Substitutions in a nanobody against the carrier domain of tyrocidine synthase 3

The target is the carrier domain of tyrocidine synthase 3 from Brevibacillus parabrevis: APRNEWEAKLAAIWESVLGVEPIGVHDHFFELGGHSLKAMHVISLLQRSFQVDVPLKVLFESPTIAGLAPLVAAAR

The starting binder is a nanobody, numbered sequentially along its chain: EVQLVESGGGLVQAGGSLGLSCSASGLTFSLYYMGWYRQAPGKQREFVARIFDPEIINYADTVKGRFTISRDNAKNTVYLQMNSLKPEDTAVYYCSSRFYDRPPYWGQGTLVTVSS

Modelled complex:
């Protein structure tokens, strides 16, 4: 699938968890009000909604949608 | 061409219930954030509810516990079940459809009037 699909899915998750819209692909999760508990919620939603297992550390290491989307796509 | 068509609006007494639906065409429905907004006369349009996926749903605080949003991707339709309606819920309700960072599409709106 195009990278835009995973960016759309990640943006939907982030908007839901953070309560902020719109989310730009270069916006930093932790600068938008993210923290460890919300990051765990993001990982949980990736599992439940899209059946993708991503370690929590990946979000800390790649905290933008642009950086995270290709890693999530590869983890499928 | 994307089209969003709302239905289900009408007059209802306070404490009553009303279900809205919005049919979408011209899009890959499952990839769109679907939502409901409302606008009372003389006020700004305000968020009511949005849904991307059954696990990815948000509500405005003023409607939590009373309104339920759902979607049926096979029918390209989003729903808003409104219970325990109050006169303050009187507004034109708009269906919205948004792909990621693109501007949203809007329906024409359906009027909901809650009488006391």
């Amino acid at each position: 699938a195009p990278r835009n699909e995973w960016e759309a899915k990640l943006a939907a998750i982030w908007e839901s968890v953070l309560g902020v819209e719109p989310i730009g692909v270069h916006d930093h999760f932790f600068e938008l009000g993210g923290h460890s508990l919300k990051a765990m919620h993001v990982i949980s939603l990736l599992q439940r909604s899209f059946q993708v297992d991503v370690p929590l550390k990946v979000l800390f290491e790649s905290p933008t949608i642009a950086g995270l989307a290709p890693l999530v796509a590869a983890a499928r | 061409e994307v089209q969003l068509v709302e239905s289900g609006g009408g007059l209802v007494q306070a404490g009553g219930s009303l279900g809205l639906s919005c049919s979408a065409s011209g899009l890959t429905f499952s990839l769109y954030y679907m939502g409901w907004y409302r606008q009372a006369p003389g006020k700004q349009r305000e968020f009511v509810a949005r849904i991307f996926d059954p696990e990815i749903i948000n509500y405005a605080d003023t409607v939590k516990g009373r309104f339920t949003i759902s979607r049926d991707n096979a029918k390209n339709t989003v729903y808003l079940q409104m219970n325990s309606l109050k006169p303050e819920d009187t507004a034109v309700y708009y269906c919205s459809s948004r792909f990621y960072d693109r501007p949203p599409y809007w329906g024409q709106g359906t009027l909901v009037t809650v009488s006391s």

All structures and outcomes here come from computed predictions of the interface, and no affinity has been measured.

In the starting design, our baseline, binder Phe52 in CDR2 packs against target Lys9, Ala12 and Phe50. What does Phe52→Leu do? The predicted effect is strongly negative, and the mutant has no reliable pose. Leucine is hydrophobic too, so the site probably needs the ring's breadth and flatness.

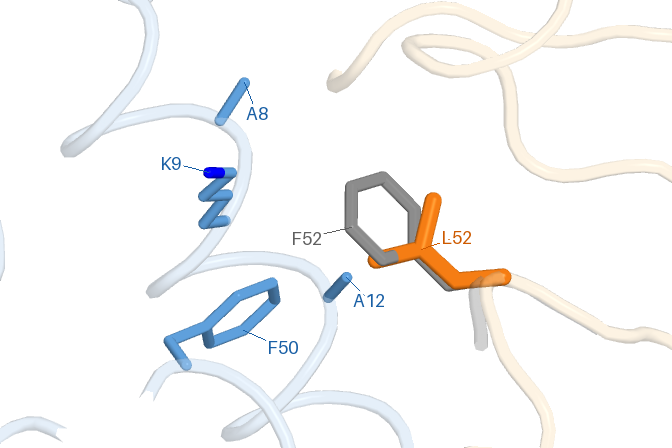
Phe52→Leu near target Ala8, Lys9, Ala12 and Phe50, with the old side chain gray, the new one orange and target residues blue. Throughout, dashed lines are the polar contacts of just the one model drawn; the text counts only contacts that most of the models share.

Binder Leu31 in CDR1 rests on target Glu5. How does Leu31→Phe compare? It scores below the baseline, with no dependable placement on the target. A rigid ring may be awkward beside this helical glutamate.

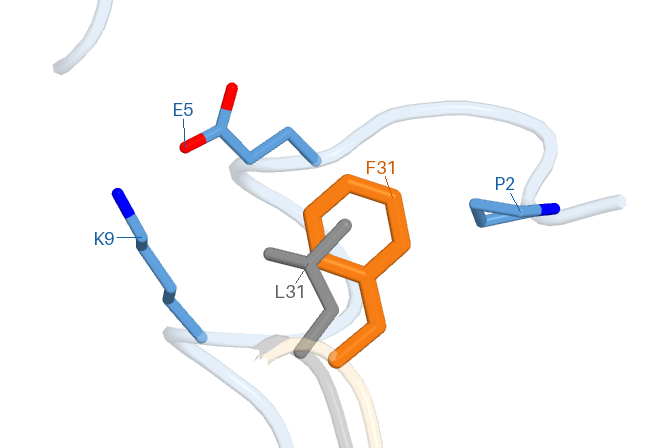
Leu31→Phe near target Pro2, Glu5 and Lys9.

Also in CDR1, Tyr33 packs on target Ala12 and Glu15 and hydrogen-bonds to the Ala12 backbone. What follows from Tyr33→Phe, which removes the hydroxyl? The score is essentially unchanged, and tyrosine stays. Phe33 retains only the Ala12 packing, suggesting that the ring matters more than the hydrogen bond.

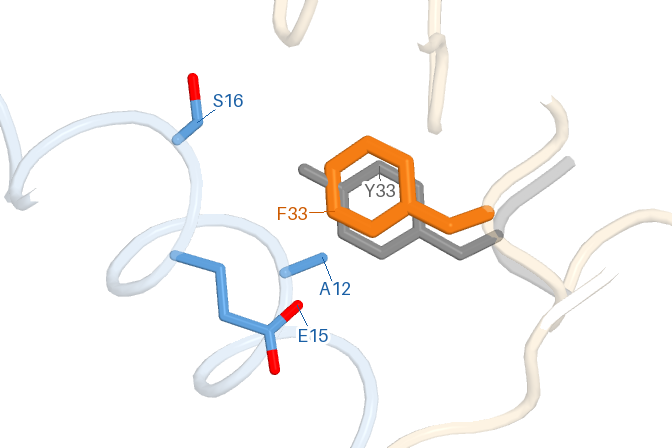
Tyr33→Phe near target Ala12, Glu15 and Ser16.

Arg98 in CDR3 forms salt bridges with target Glu15 and Glu21. How does Arg98→His fare? It scores about level with the baseline and is not adopted. His98 hydrogen-bonds to Glu15, and binder Tyr100 gains a hydrogen bond to target Glu7, which together may offset the lost salt bridges.

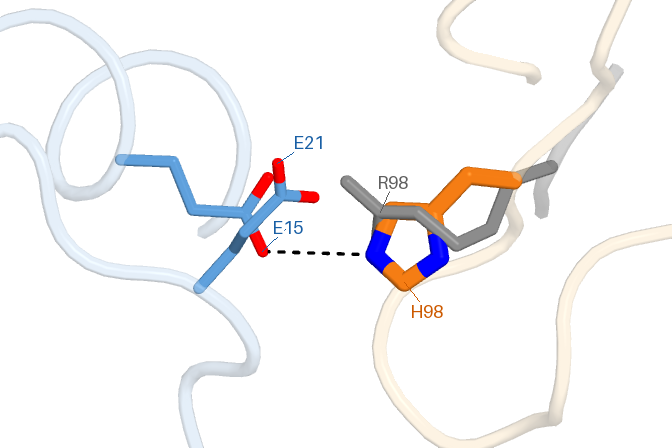
Arg98→His near target Glu15 and Glu21.

Tyr100, further along CDR3, lies against target Glu7, Ala8, Ala11 and Val25. What is the effect of Tyr100→Met? The mutant is a better predicted binder and becomes the baseline. Met100 touches only Glu7 and Ala8, but binder Asp101 now packs on target Pro22. The slimmer, flexible side chain may let the loop settle more comfortably.

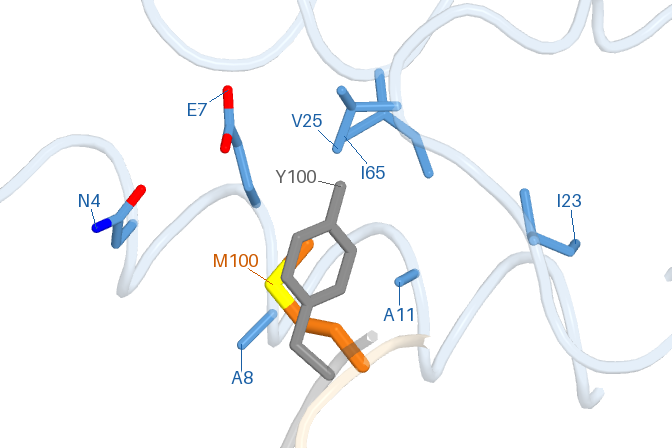
Tyr100→Met near target Asn4, Glu7, Ala8, Ala11, Ile23, Val25 and Ile65.

Ile56 in CDR2 packs against target Ile13 and Phe50. Where does Ile56→Gln leave the design? It falls far below the baseline in score, and no trustworthy pose emerges. A polar amide is probably costly to bury against these hydrophobic helix residues.

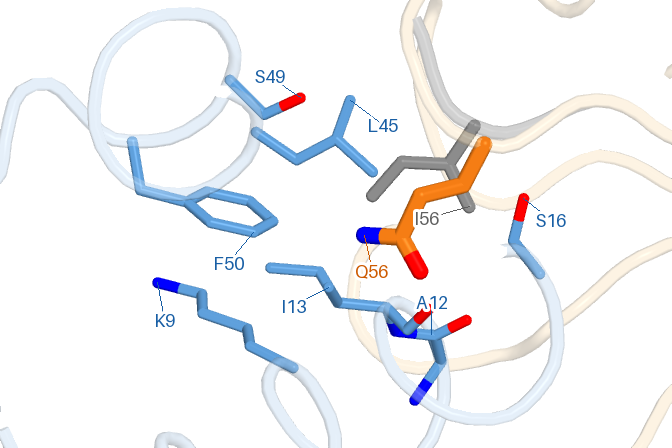
Ile56→Gln, overlaid on the earlier design's pose, near target Lys9, Ala12, Ile13, Ser16, Leu45, Ser49 and Phe50.

Binder Arg98 still pairs with target Glu15 and Glu21. What about Arg98→Phe? This is a much poorer predicted binder, whose position on the target is uncertain. Unlike arginine or histidine, phenylalanine offers carboxylates neither charge nor a hydrogen bond, which likely explains the drop.

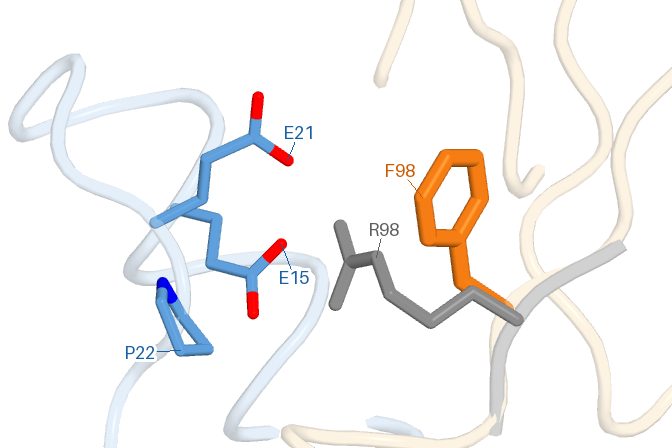
Arg98→Phe, overlaid on the earlier design's pose, near target Glu15, Glu21 and Pro22.

Back at binder Ile56, against target Ile13 and Phe50, what happens with the isomeric substitution Ile56→Leu? The mutant is far inferior by the score. Leu56 keeps those partners and adds target Ala12 and Leu45, while binder Asn58 stops packing on target Ser16. Leucine's different branching may disturb the local fit, so hydrophobicity alone seems insufficient.

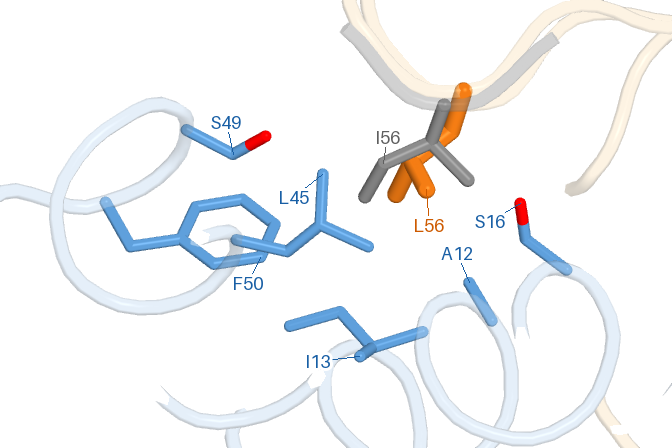
Ile56→Leu near target Ala12, Ile13, Ser16, Leu45, Ser49 and Phe50.

With Met100 in place, binder Phe52 still covers target Lys9, Ala12 and Phe50. How does Phe52→Leu behave in this background? The predicted effect is again strongly negative, with no convincing pose. The CDR3 substitution apparently cannot make up for the missing ring.

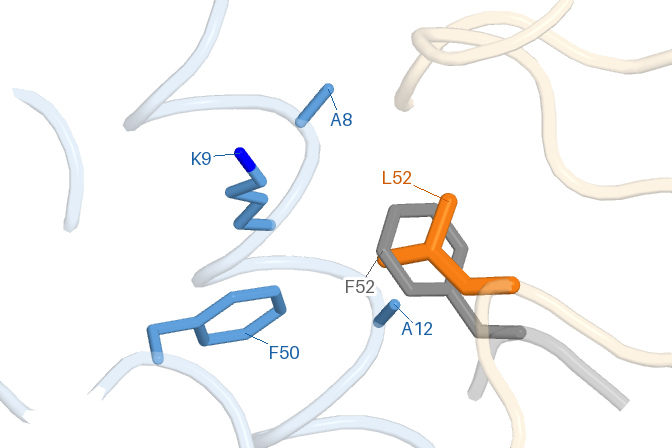
Phe52→Leu near target Ala8, Lys9, Ala12 and Phe50.

What does Arg98→Asn do at the binder position that bridges target Glu15 and Glu21? It scores far below the baseline, and the complex cannot be modelled with confidence. Asparagine is polar but neutral, and may lack the reach that let histidine bond to Glu15.

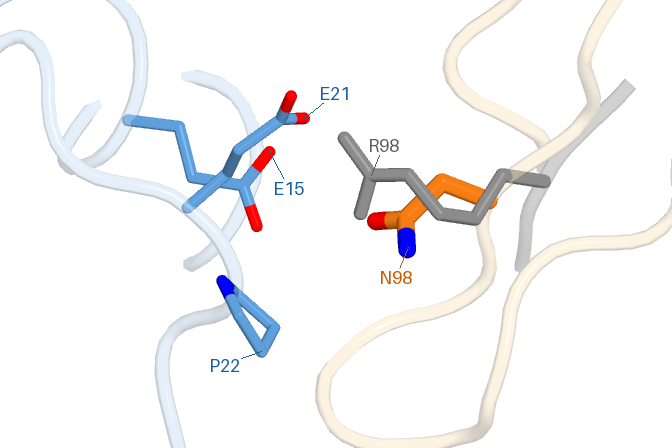
Arg98→Asn near target Glu15, Glu21 and Pro22.

Arg50 in CDR2 forms a salt bridge with target Glu21 in the baseline. What comes of Arg50→Lys, which keeps the charge? The predicted effect is large and positive, making this mutant the baseline. Lys50 bridges Glu15 as well as Glu21 and packs on Glu15, while binder Ile56 gains contact with target Leu45. The compact ammonium group may fit between the glutamates better than arginine's broad guanidinium.

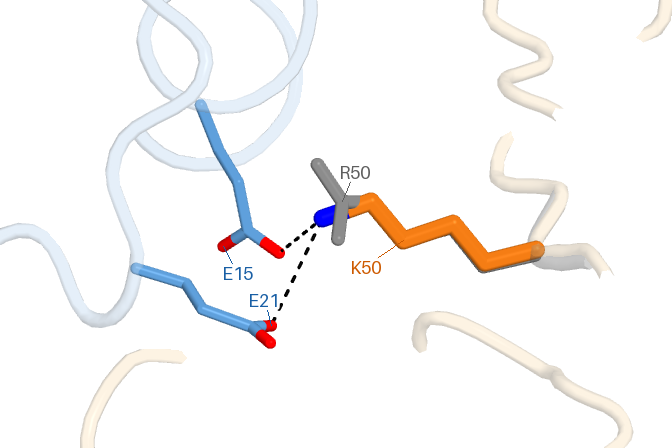
Arg50→Lys near target Glu15 and Glu21.

Binder Leu31 continues to lean on target Glu5. How does the polar substitution Leu31→Asn turn out? It is inferior by the score. Asn31 only grazes target Glu5, Ala8 and Lys9, so it seems to give up leucine's packing without a firm polar contact in return.

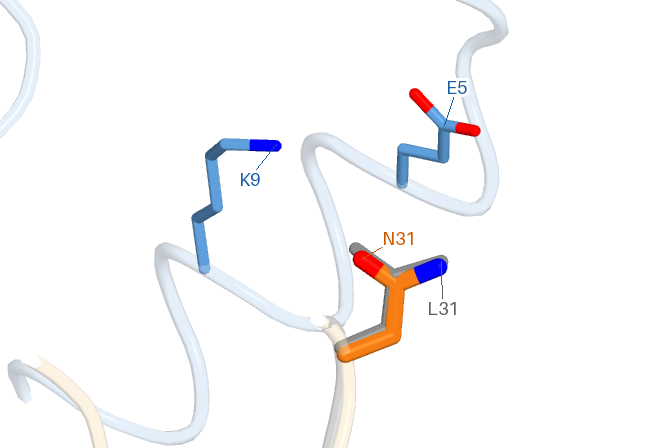
Leu31→Asn near target Glu5 and Lys9.

Asp53 in CDR2 packs on target Ser49 and hydrogen-bonds to it. What does Asp53→Thr bring? The mutant scores above the baseline and replaces it. Thr53 keeps the Ser49 contacts and adds packing on target Phe50, while binder Glu55 trades its salt bridge with target Arg48 for a hydrogen bond to Ser49. Threonine plausibly suits this spot by offering a hydroxyl to the serine and a methyl to the ring.

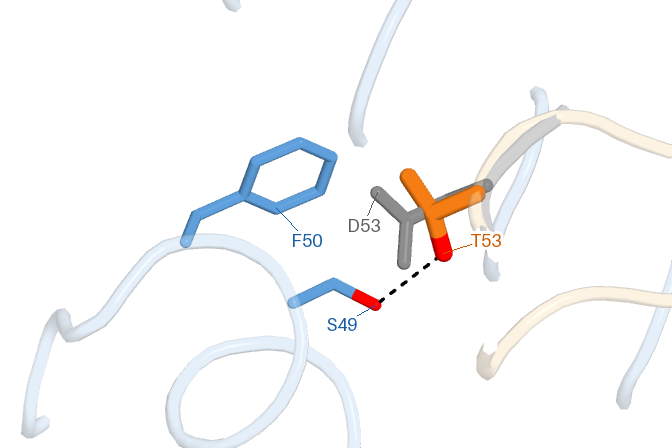
Asp53→Thr near target Ser49 and Phe50.

Glu55 in CDR2 now packs on target Arg48 and hydrogen-bonds to Ser49. What happens when Glu55→Gln neutralizes it? The result is a much poorer predicted binder. Gln55 keeps the same contacts, but binder Lys50 and Ile56 lose their packing on target Glu15 and Leu45, respectively, and binder Asn58 loses its hydrogen bond to target Ser16. Attraction to Arg48 may help position the loop even without a salt bridge.

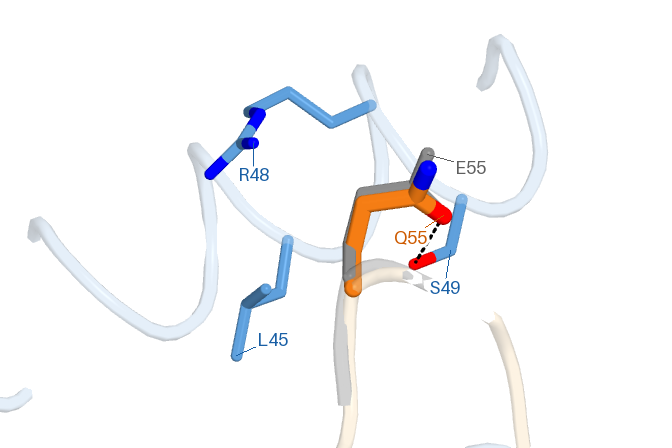
Glu55→Gln near target Leu45, Arg48 and Ser49.

Binder Ile56 now sits against target Ile13, Leu45 and Phe50. How does Ile56→Met compare? The predicted effect is neutral, so isoleucine remains. Met56 also reaches target Ala12 and Ser16, and binder Leu31 picks up target Ala8 and Lys9. However, the hydrogen bonds from binder Tyr33 to target Ala12 and from binder Asn58 to target Ser16 disappear, as does Lys50's packing on target Glu15. Unbranched methionine may adapt where leucine cannot, with gains and losses cancelling.

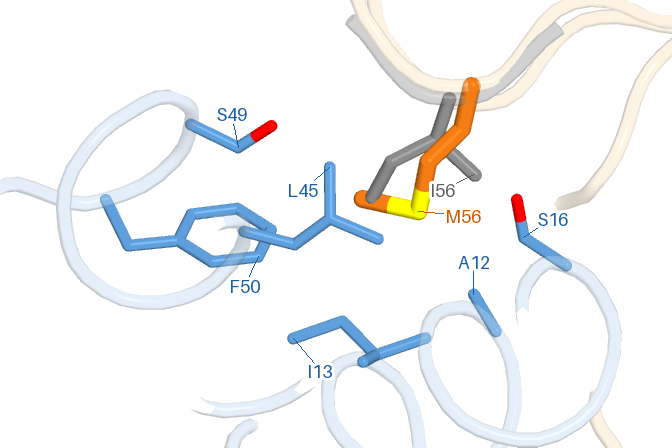
Ile56→Met near target Ala12, Ile13, Ser16, Leu45, Ser49 and Phe50.

Returning to binder Leu31 and its contact with target Glu5, what does Leu31→Tyr do? It scores far below the baseline. Tyr31 still packs on Glu5, so the contacts do not explain the drop, though phenylalanine's result also suggests that rings suit this position poorly.

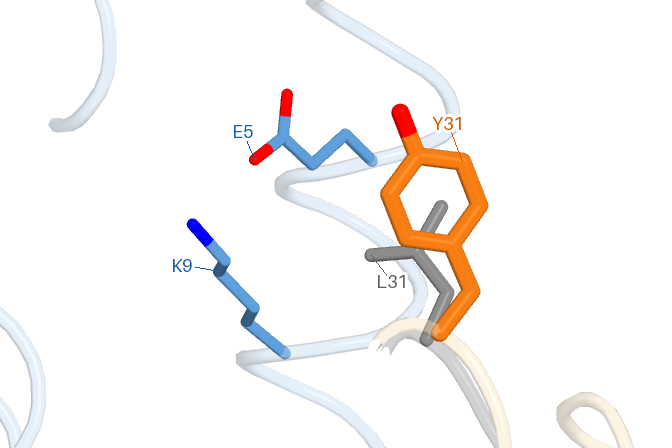
Leu31→Tyr near target Glu5 and Lys9.

Binder Arg98 now shares target Glu15 and Glu21 with Lys50. How does Arg98→Asn fare in this setting? The predicted effect is negative, though milder than before. Asn98 makes no lasting contact with the target, and Lys50 no longer packs on Glu15. The lysine may cushion the loss of charge, but the baseline has also gained Thr53, so this is uncertain.

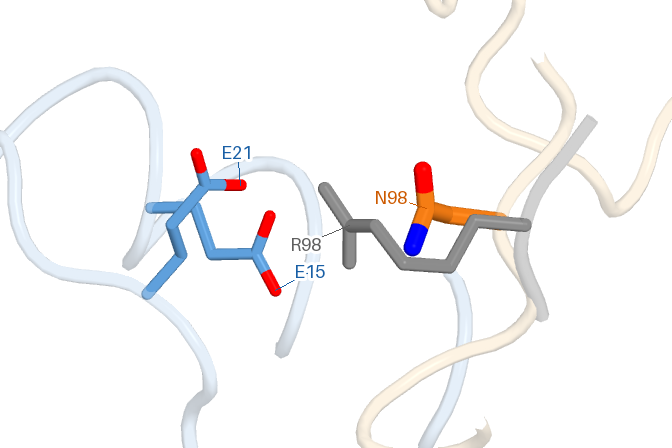
Arg98→Asn near target Glu15 and Glu21.

Binder Phe52 remains against target Lys9, Ala12 and Phe50. What is the result of Phe52→Ile? The mutant is far inferior by the score and has no reliable pose. Like leucine, isoleucine probably cannot cover the surface that the ring spans.

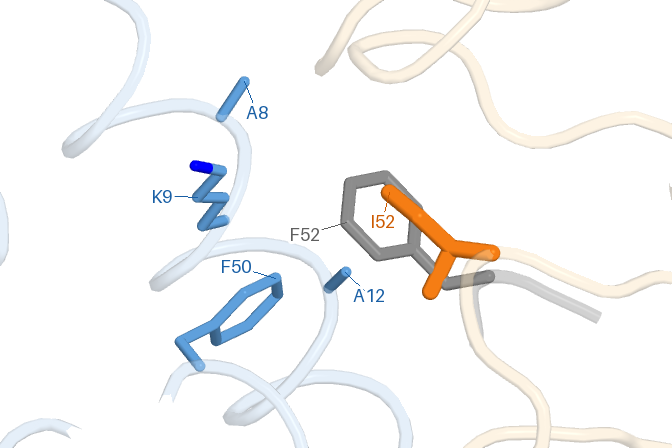
Phe52→Ile near target Ala8, Lys9, Ala12 and Phe50.

The best design overall carries Tyr100→Met, Arg50→Lys and Asp53→Thr. It is a far better predicted binder than the starting nanobody, and its interface is modelled with confidence.

Its sequence is: EVQLVESGGGLVQAGGSLGLSCSASGLTFSLYYMGWYRQAPGKQREFVAKIFTPEIINYADTVKGRFTISRDNAKNTVYLQMNSLKPEDTAVYYCSSRFMDRPPYWGQGTLVTVSS

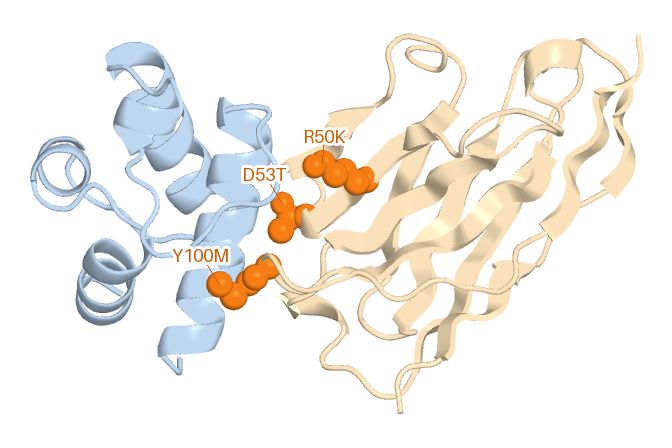
The final complex, with the target pale blue, the binder pale orange and the side chains that differ from the start as orange spheres.

For this target, the predictions favor a closely fitted hydrophobic contact flanked by complementary charges. On the helical patch formed by target Lys9, Ala12, Ile13, Leu45 and Phe50, they favor phenylalanine at binder position 52 and isoleucine or methionine at 56. Target Glu15 and Glu21 are best met by lysine at binder 50 and arginine at 98, although histidine at 98 matched arginine in the starting design. Near target Arg48 and Ser49, the preferred binder residues are threonine at 53 and negatively charged glutamate at 55.

Elsewhere on the binder, the predictions favor leucine at 31 against target Glu5 and methionine over tyrosine at 100 against target Glu7 and Ala8, while tyrosine and phenylalanine serve about equally at 33. They argue against leucine or isoleucine at 52, glutamine or leucine at 56, phenylalanine or asparagine at 98, glutamine at 55, and aromatic rings or asparagine at 31.